# Nanobody substitutions against a WYL domain protein

The target is a WYL domain-containing protein from Pseudomonadota, possibly just one domain of it.

Target sequence: MRLKAWVASESPSRLTHPDLDVLASVTRAIHQECPLGIEYHSISSGLSDREIVPFALIDNGLRWHVRAFDRKSQEFRDFVITCIKQPMVLKGMPVAPHEVSDQDIQWTRILELDLVPHPDQPHPEISEMDYGMERGMLKMKLRAAMAGYILRKWSVDCSPTHKLNGPEHRLWLRNHLVLYGVRSAVLAPGYESREPVEPEQDCD

Starting nanobody: QVQLQESGGGLVQPGGSLRLSCAASGTTFNSHLMGWYRQAPGKERELVASIVIIDLKEYAESVEGRFTISRDNVKNTLYLQMNSLKPEDTAMYYCRDVVHKSWGQGTQVTVSS

Predicted complex (target, then binder):
Amino acid sequence: MRLKAWVASESPSRLTHPDLDVLASVTRAIHQECPLGIEYHSISSGLSDREIVPFALIDNGLRWHVRAFDRKSQEFRDFVITCIKQPMVLKGMPVAPHEVSDQDIQWTRILELDLVPHPDQPHPEISEMDYGMERGMLKMKLRAAMAGYILRKWSVDCSPTHKLNGPEHRLWLRNHLVLYGVRSAVLAPGYESREPVEPEQDCD
Amino acid sequence: QVQLQESGGGLVQPGGSLRLSCAASGTTFNSHLMGWYRQAPGKERELVASIVIIDLKEYAESVEGRFTISRDNVKNTLYLQMNSLKPEDTAMYYCRDVVHKSWGQGTQVTVSS
Repeated sequence: MRLKAWVASESPSRLTHPDLDVLASVTRAIHQECPLGIEYHSISSGLSDREIVPFALIDNGLRWHVRAFDRKSQEFRDFVITCIKQPMVLKGMPVAPHEVSDQDIQWTRILELDLVPHPDQPHPEISEMDYGMERGMLKMKLRAAMAGYILRKWSVDCSPTHKLNGPEHRLWLRNHLVLYGVRSAVLAPGYESREPVEPEQDCD
Repeated sequence: QVQLQESGGGLVQPGGSLRLSCAASGTTFNSHLMGWYRQAPGKERELVASIVIIDLKEYAESVEGRFTISRDNVKNTLYLQMNSLKPEDTAMYYCRDVVHKSWGQGTQVTVSS
């Protein structure tokens, strides 16, 4: 008797693959809770040297990011891992209290998204089955920092009046006001923000 | 809040094997970065092995080739297979979810003749 039968599967390739040595340095800095020195290669601003305080990895479906406090900008942000060069784990260098993940409101805030079948699309019962909805709704909990990536990836219509017409918009965010104060919401389809938009990091 | 429960520690002779398990519960969010740490008496807690959700694995130099970290996302369980155990591996072993800042209570591994 065989232990396990394997089912053939295939997934789309990622756009780029990270250098394993860079990823290793990032994960060691996260585990050691210390800063990471990097060269960051930005399309918009060019090469810069930075010290970052990384604390999490993020997969947006195309590229891996690291979420970190950026000592240069004094803000928490995402860095595209394939755009990181020459990482150096700064073991023993202190991390200030304002640089830790507990201070990142976009990371610590948990949203509950009320996702329903798009009102203007036919056959809502198929979407209910496909997304495993309970009583016509999928309640999804996720970090504010992740919300825009997921809403974009799933093509969720986040407009207040479900105005997006494409067939890819199988879901509507019924409680769109939950995105108030969410920086990543600039990525959400149909959501209007008054803040300047930087929907992806500077690499690529 | 993520809760972590380790199991599988014990007493084993040098050259023996143990498999540690860490069951995770209490959240719908999957952590992309988990690891096993150990702490011997009088020493600082050290990282032994880490895994990201896409199966990228890292090991401390002292255990490379002998220990294997793995993850079952269906069971939400992290494993550490420890082979060719040495007296120097004697320690309390802890599971950690770095993103959720959670630790297990630990499981003792003792390697002696």

The site includes a helical stretch of the target from L20 to H31, loop residue E33, strand residues such as L57, W64 and R143, and helical residues S101, D102 and W107. Numbering is sequential along each chain, not an antibody scheme.

All structures and outcomes here are computed predictions, and none comes from an experiment. Each design makes substitutions in the parent, the best nanobody so far.

## L33W/I54P

Q: What do tryptophan in CDR1 and proline in CDR2 do together?

A: Predicted binding is far weaker, with no reliable pose. The parent's L33 rests against target T27, I30 and H31, and its I54 against target W64. Tryptophan may crowd the helix, or proline may distort the loop.

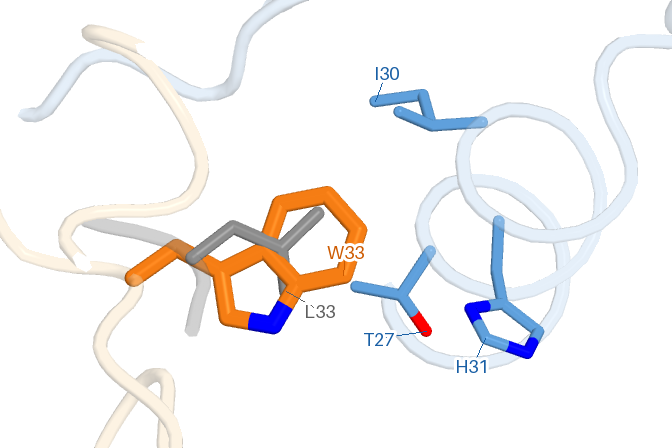
L33W beside target T27, I30 and H31, with the old side chain gray, the new one orange and target residues blue. These views use one predicted model apiece and draw its polar contacts as dashes; the discussion ignores those that don't recur across predictions.

## F29V

Q: How does valine compare with phenylalanine at this CDR1 position?

A: The calculation disfavors it and cannot place the binder confidently. F29 only grazes target K141, so contacts explain little. Its ring may help shape the loop.

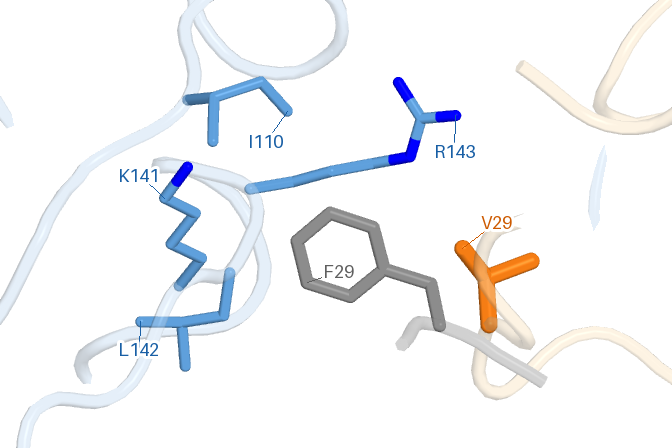
F29V near target I110, K141, L142 and R143.

## H32F/R96N

Q: What follows from phenylalanine in CDR1 and asparagine in CDR3?

A: This design is expected to be a much weaker binder, and its pose is uncertain. The parent's H32 lies against target L57 and W64, while R96 forms a salt bridge with target E33. Asparagine cannot supply that charge, though either substitution could be responsible.

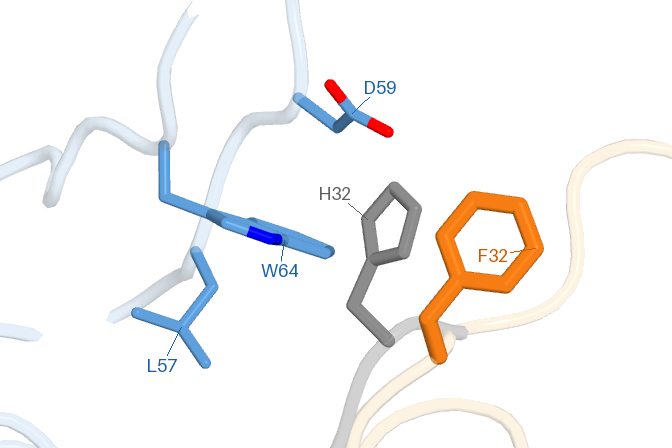
H32F laid onto the parent's pose, with target L57, D59 and W64.

## F29G/L33E

Q: How does CDR1 respond to glycine and glutamate?

A: It makes the design far less likely to bind, by the model, and no dependable pose emerges. Glycine removes the ring near target K141. Glutamate puts a charge where leucine meets target T27, I30 and H31, probably a costly place to bury one.

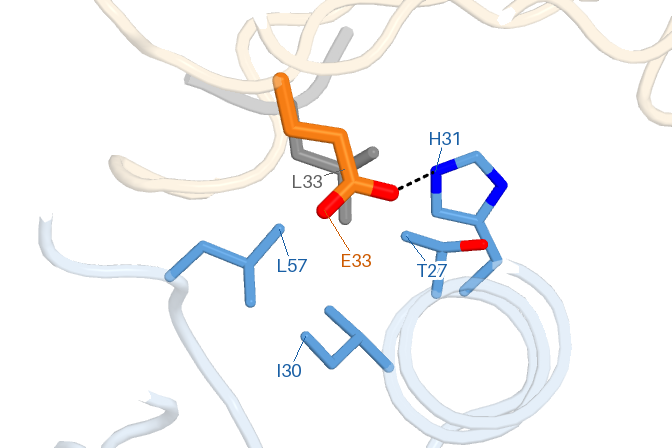
L33E with target T27, I30, H31 and L57.

## R96G

Q: What happens with glycine alone at this CDR3 position?

A: The design is predicted to bind far worse, without a settled pose. Glycine cannot form the salt bridge to target E33, suggesting that this charge pair anchors the binder.

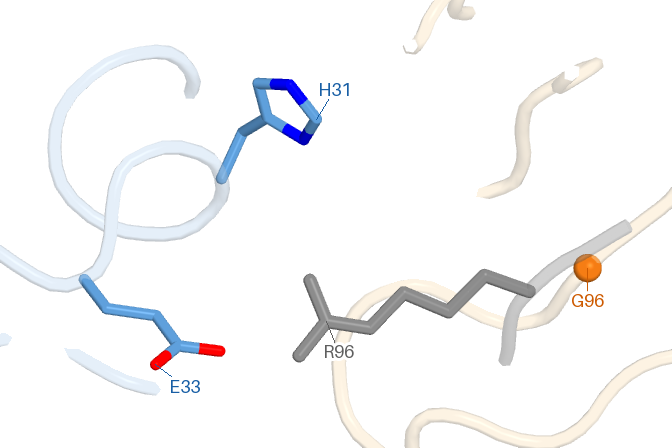
R96G near target H31 and E33.

## R96P

Q: And with proline there?

A: Predicted binding is weaker, and the placement is again unreliable. Rigid proline and flexible glycine both lack the charge that pairs with target E33, which points to the missing arginine side chain as the shared problem.

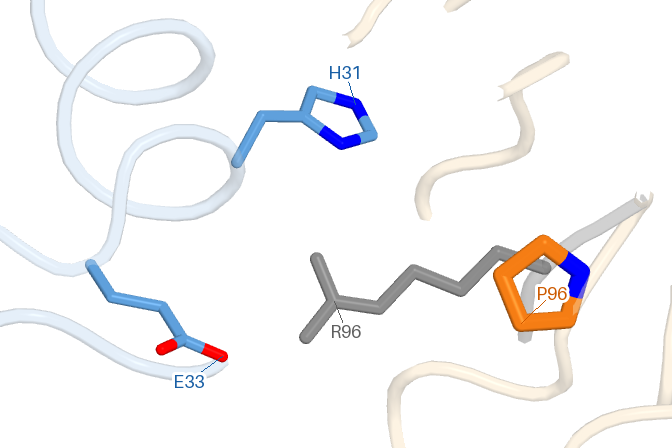
R96P near target H31 and E33.

## G35I/V98Y

Q: What is the effect of larger side chains at these CDR1 and CDR3 positions?

A: The pair is strongly disfavored by the calculation, which finds no trustworthy pose. The parent's G35 brushes target H31, and its V98 brushes target I30 and H31. There may be too little room for one or both replacements.

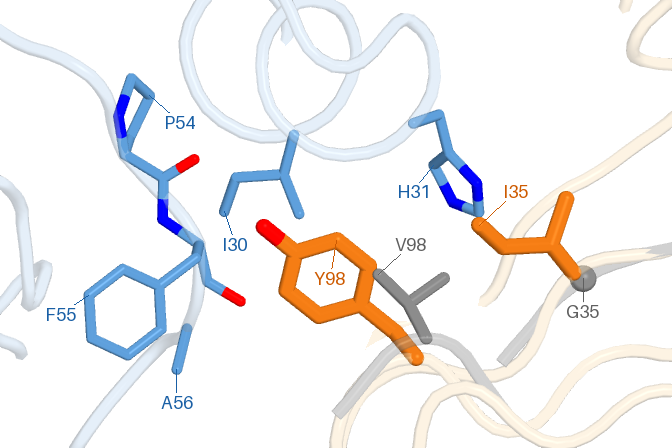
G35I/V98Y laid onto the parent's pose, with target I30, H31, P54, F55 and A56.

## H32N

Q: How does asparagine compare with histidine in CDR1?

A: The design is expected to be a stronger binder and becomes the parent. N32 keeps histidine's contacts with target L57 and W64 and adds a hydrogen bond to the L57 backbone. Its small amide seems suited to reaching that strand. The pose also shifts, and binder S50 gains a hydrogen bond to target H31.

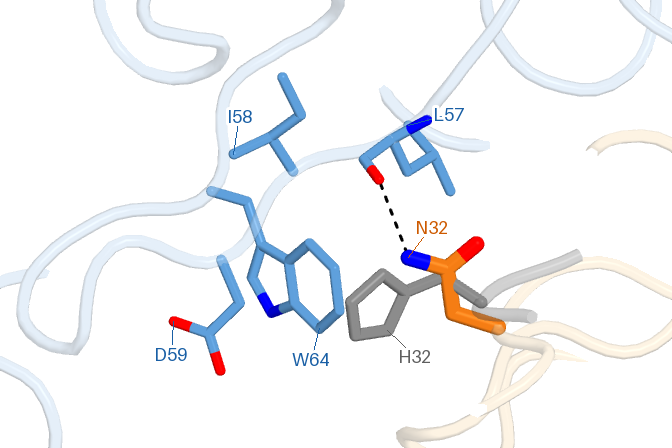
H32N with target L57, I58, D59 and W64.

## I54V

Q: What does removing one carbon from this CDR2 side chain do?

A: Predicted binding is about the same, and the parent stays. In the shifted pose, neither I54 nor V54 touches the target steadily, which probably explains the indifference.

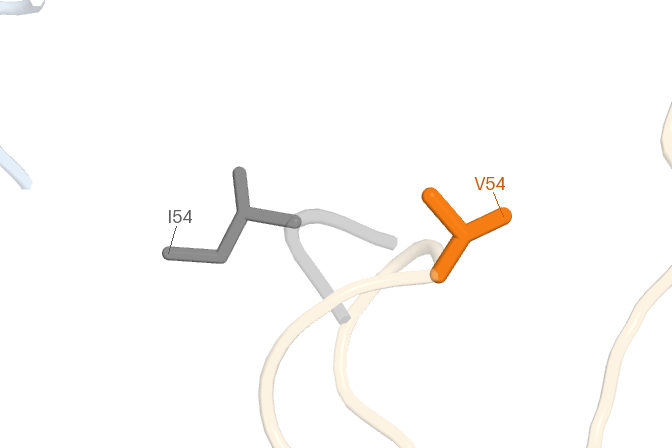
I54V, with the parent laid onto the new pose and no target residue close enough to draw.

## L56V/V98H

Q: What comes of valine in CDR2 and histidine in CDR3?

A: By the model, this design is much less likely to bind, and its position is unresolved. The parent's L56 covers target L20, L23 and A24, and its V98 now rests on target I30 and H31. Valine may fall short of the first patch, or histidine may fit the second poorly.

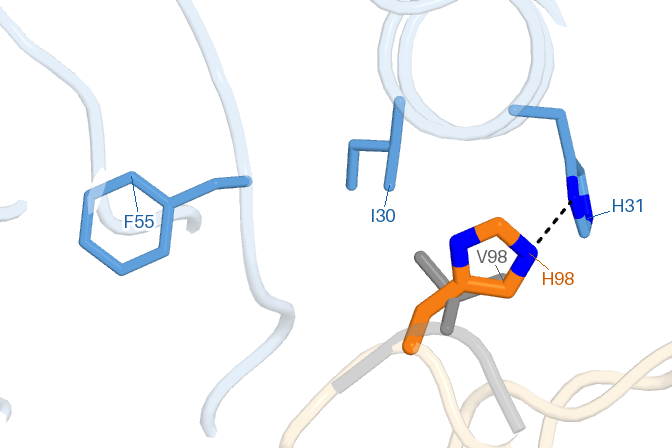
V98H with target I30, H31 and F55.

## L56F/V99T

Q: What about phenylalanine in CDR2 and threonine in CDR3?

A: Predicted binding is far stronger, and both substitutions are carried forward. F56 meets the same target residues as leucine, L20, L23 and A24, perhaps covering this nonpolar patch more fully. Binder position 99 trades contact with target W107 for a backbone hydrogen bond to target R143. This design alone cannot divide the credit.

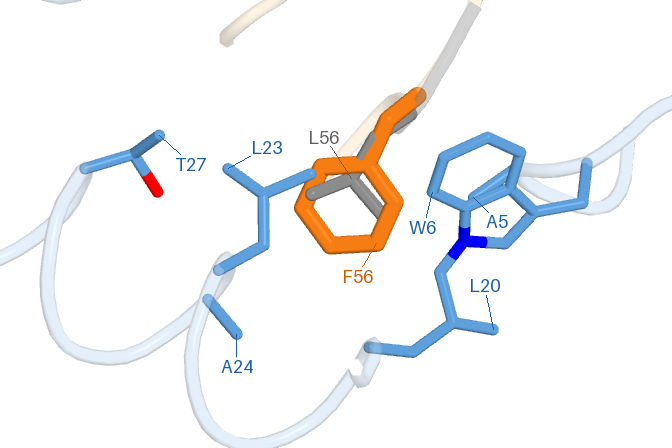
L56F with target A5, W6, L20, L23, A24 and T27.

## S50A

Q: What does alanine do in place of this CDR2 serine?

A: The design is predicted to bind much worse, with no convincing pose. S50 touches target H31 and hydrogen-bonds to it. Alanine lacks only the hydroxyl, so that bond appears important.

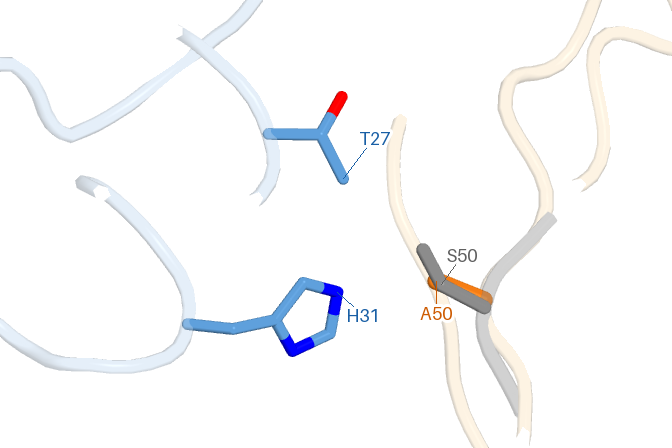
S50A with target T27 and H31.

## F56I

Q: How does isoleucine compare with the CDR2 phenylalanine?

A: The calculation strongly disfavors it. I56 still reaches target L20 and L23 but no longer A24, and binder I54 loses a contact it has with target W64 in this parent. Nonpolar character alone seems insufficient without the right size and shape.

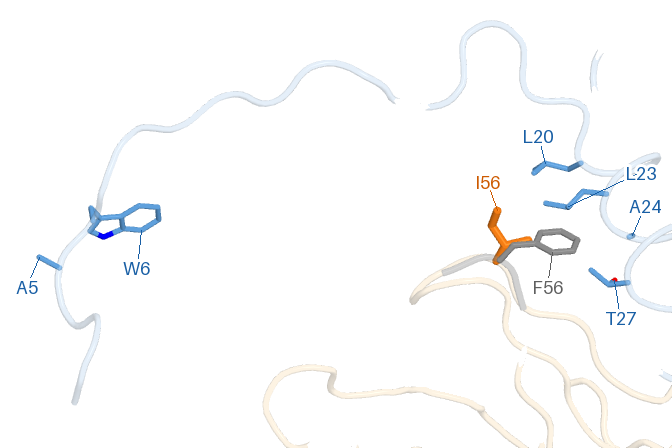
F56I with target A5, W6, L20, L23, A24 and T27.

## D55N/F56Q

Q: What do two neighboring amides in CDR2 do?

A: A weaker binder is expected. Neither D55 nor N55 contacts the target steadily. Q56 keeps target L20 and L23 but loses A24, and its polar tip is probably a poor match for this patch. Hydrogen bonds from binder E58 to target T27 and from binder T99 to target R143 also disappear.

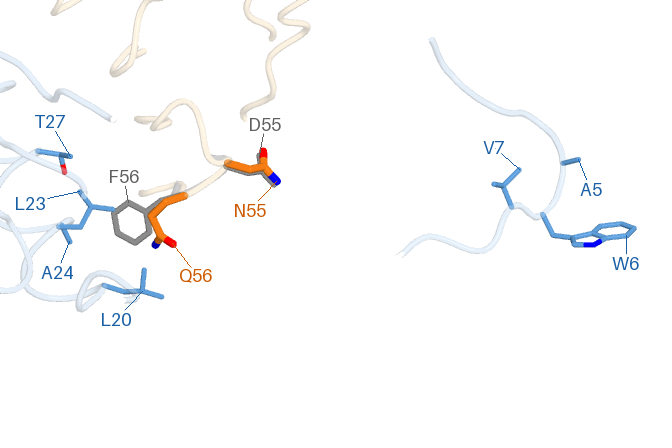
D55N/F56Q with target A5, W6, V7, L20, L23, A24 and T27.

## S50T/V52S

Q: How do threonine and serine fare at these CDR2 positions?

A: Predicted binding is much weaker. T50 touches target H31 without serine's hydrogen bond, and S52 only skims target L57, where valine sits snugly. A few contacts form elsewhere, but binder N32 and I53 leave target W64, and the T99 bond to target R143 goes. As with S50A, losing the H31 bond may matter, although V52S could contribute.

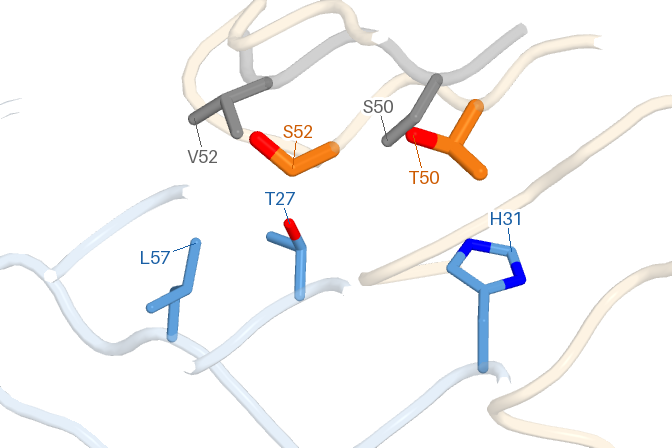
S50T/V52S with target T27, H31 and L57.

## L33F/M34W

Q: What is the result of two adjacent aromatic residues in CDR1?

A: The design is less likely to bind, by the model. F33 keeps target T27, I30 and H31 and adds L57, while W34, like methionine, hardly meets target H31. However, binder N32 no longer nestles against target L57, and the binder's I54 and T99 lose their links to target W64 and R143. The extra bulk may displace its neighbors.

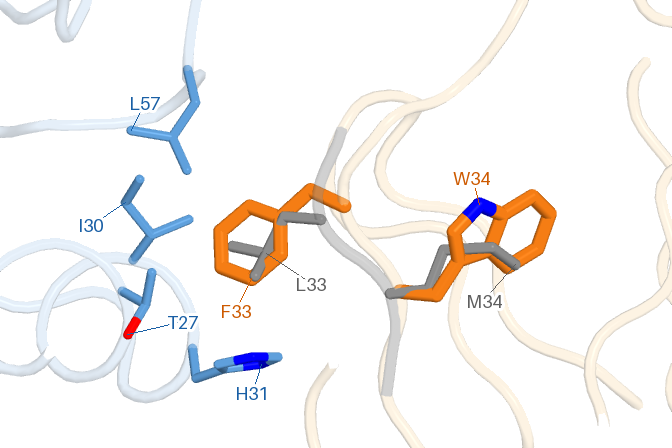
L33F/M34W with target T27, I30, H31 and L57.

## V52A/H100N

Q: What happens with alanine in CDR2 and asparagine in CDR3?

A: This design is favored by the calculation and becomes the parent. A52 gives up valine's close contact with target L57, only brushing it and T27. N100 hydrogen-bonds to target R143, which histidine scarcely reaches. Binder T99 loses its bond to R143, but binder F29 settles against that arginine, and binder N30 bonds to it and touches target W107. This network may explain the gain, though neither substitution is tested alone.

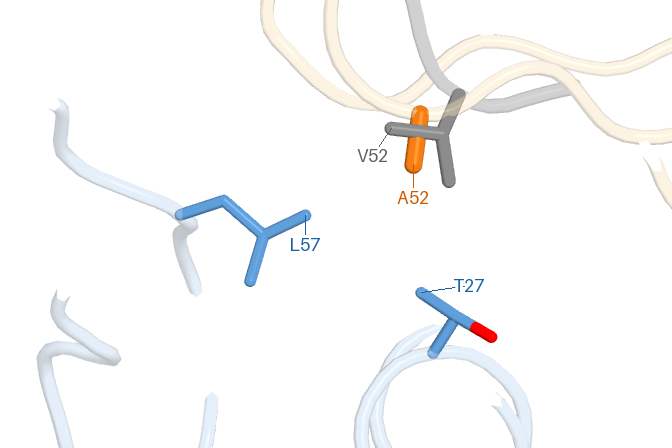
V52A with target T27 and L57.

## A52F

Q: What does phenylalanine do at the same CDR2 position?

A: It is predicted to bind worse. F52 reaches target L23, L57 and W64, more than alanine does, but the pose shifts and binder F29 loses target I110, K141 and R143. The local gain seems to cost contacts across the interface.

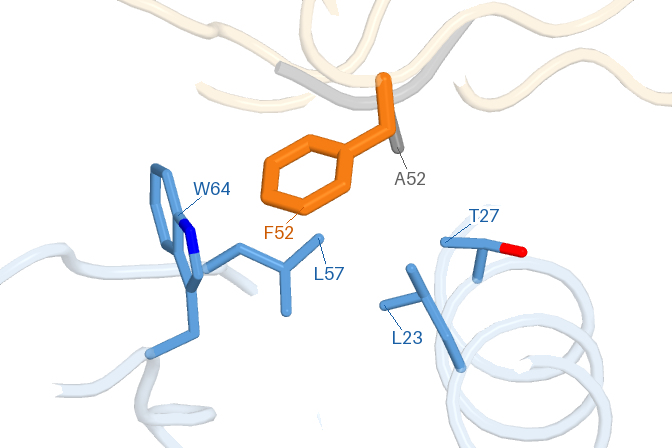
A52F with target L23, T27, L57 and W64.

## What this target wants from a binder

The best design overall is H32N/V52A/L56F/V99T/H100N. It has a confidently modelled interface and is predicted to bind far better than the starting nanobody.

Final sequence: QVQLQESGGGLVQPGGSLRLSCAASGTTFNSNLMGWYRQAPGKERELVASIAIIDFKEYAESVEGRFTISRDNVKNTLYLQMNSLKPEDTAMYYCRDVTNKSWGQGTQVTVSS

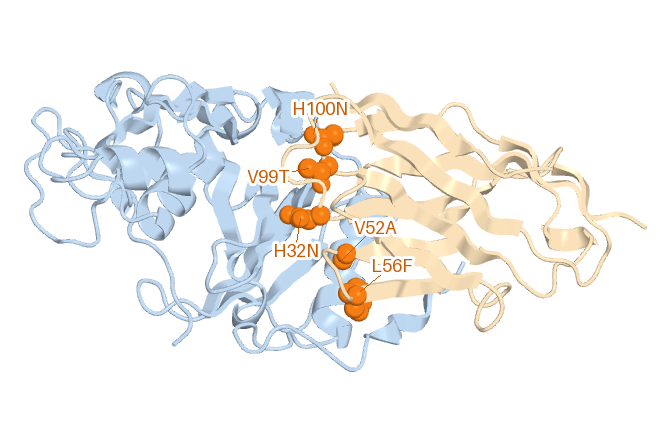
The final complex, with the target pale blue, the binder pale orange and side chains that differ from the start as orange spheres.

Along the target's helix, the predictions favor an aromatic binder F56 over target L20, L23 and A24, and medium-sized nonpolar L33 and V98 against target I30. Target H31 takes hydrogen bonds from binder S50 and framework Y37, while binder R96 bonds to its backbone and pairs with target E33.

On the target's strands, the predictions favor small amides: binder N32 for the L57 backbone, and N30 and N100 for R143. The binder's F29 ring lies on target I110, K141, L142 and R143. Binder I53 and T99 meet target W64 and W107 respectively, and binder K101 pairs with target D102, though I53 and K101 are never varied.

The calculations argue against removing the binder's R96 charge, S50 hydroxyl or the rings of F29 and F56, and against a bulky residue at 52. Added bulk at 33 to 35 or 98, and charge at 33, also look unfavorable, but only on evidence from paired substitutions.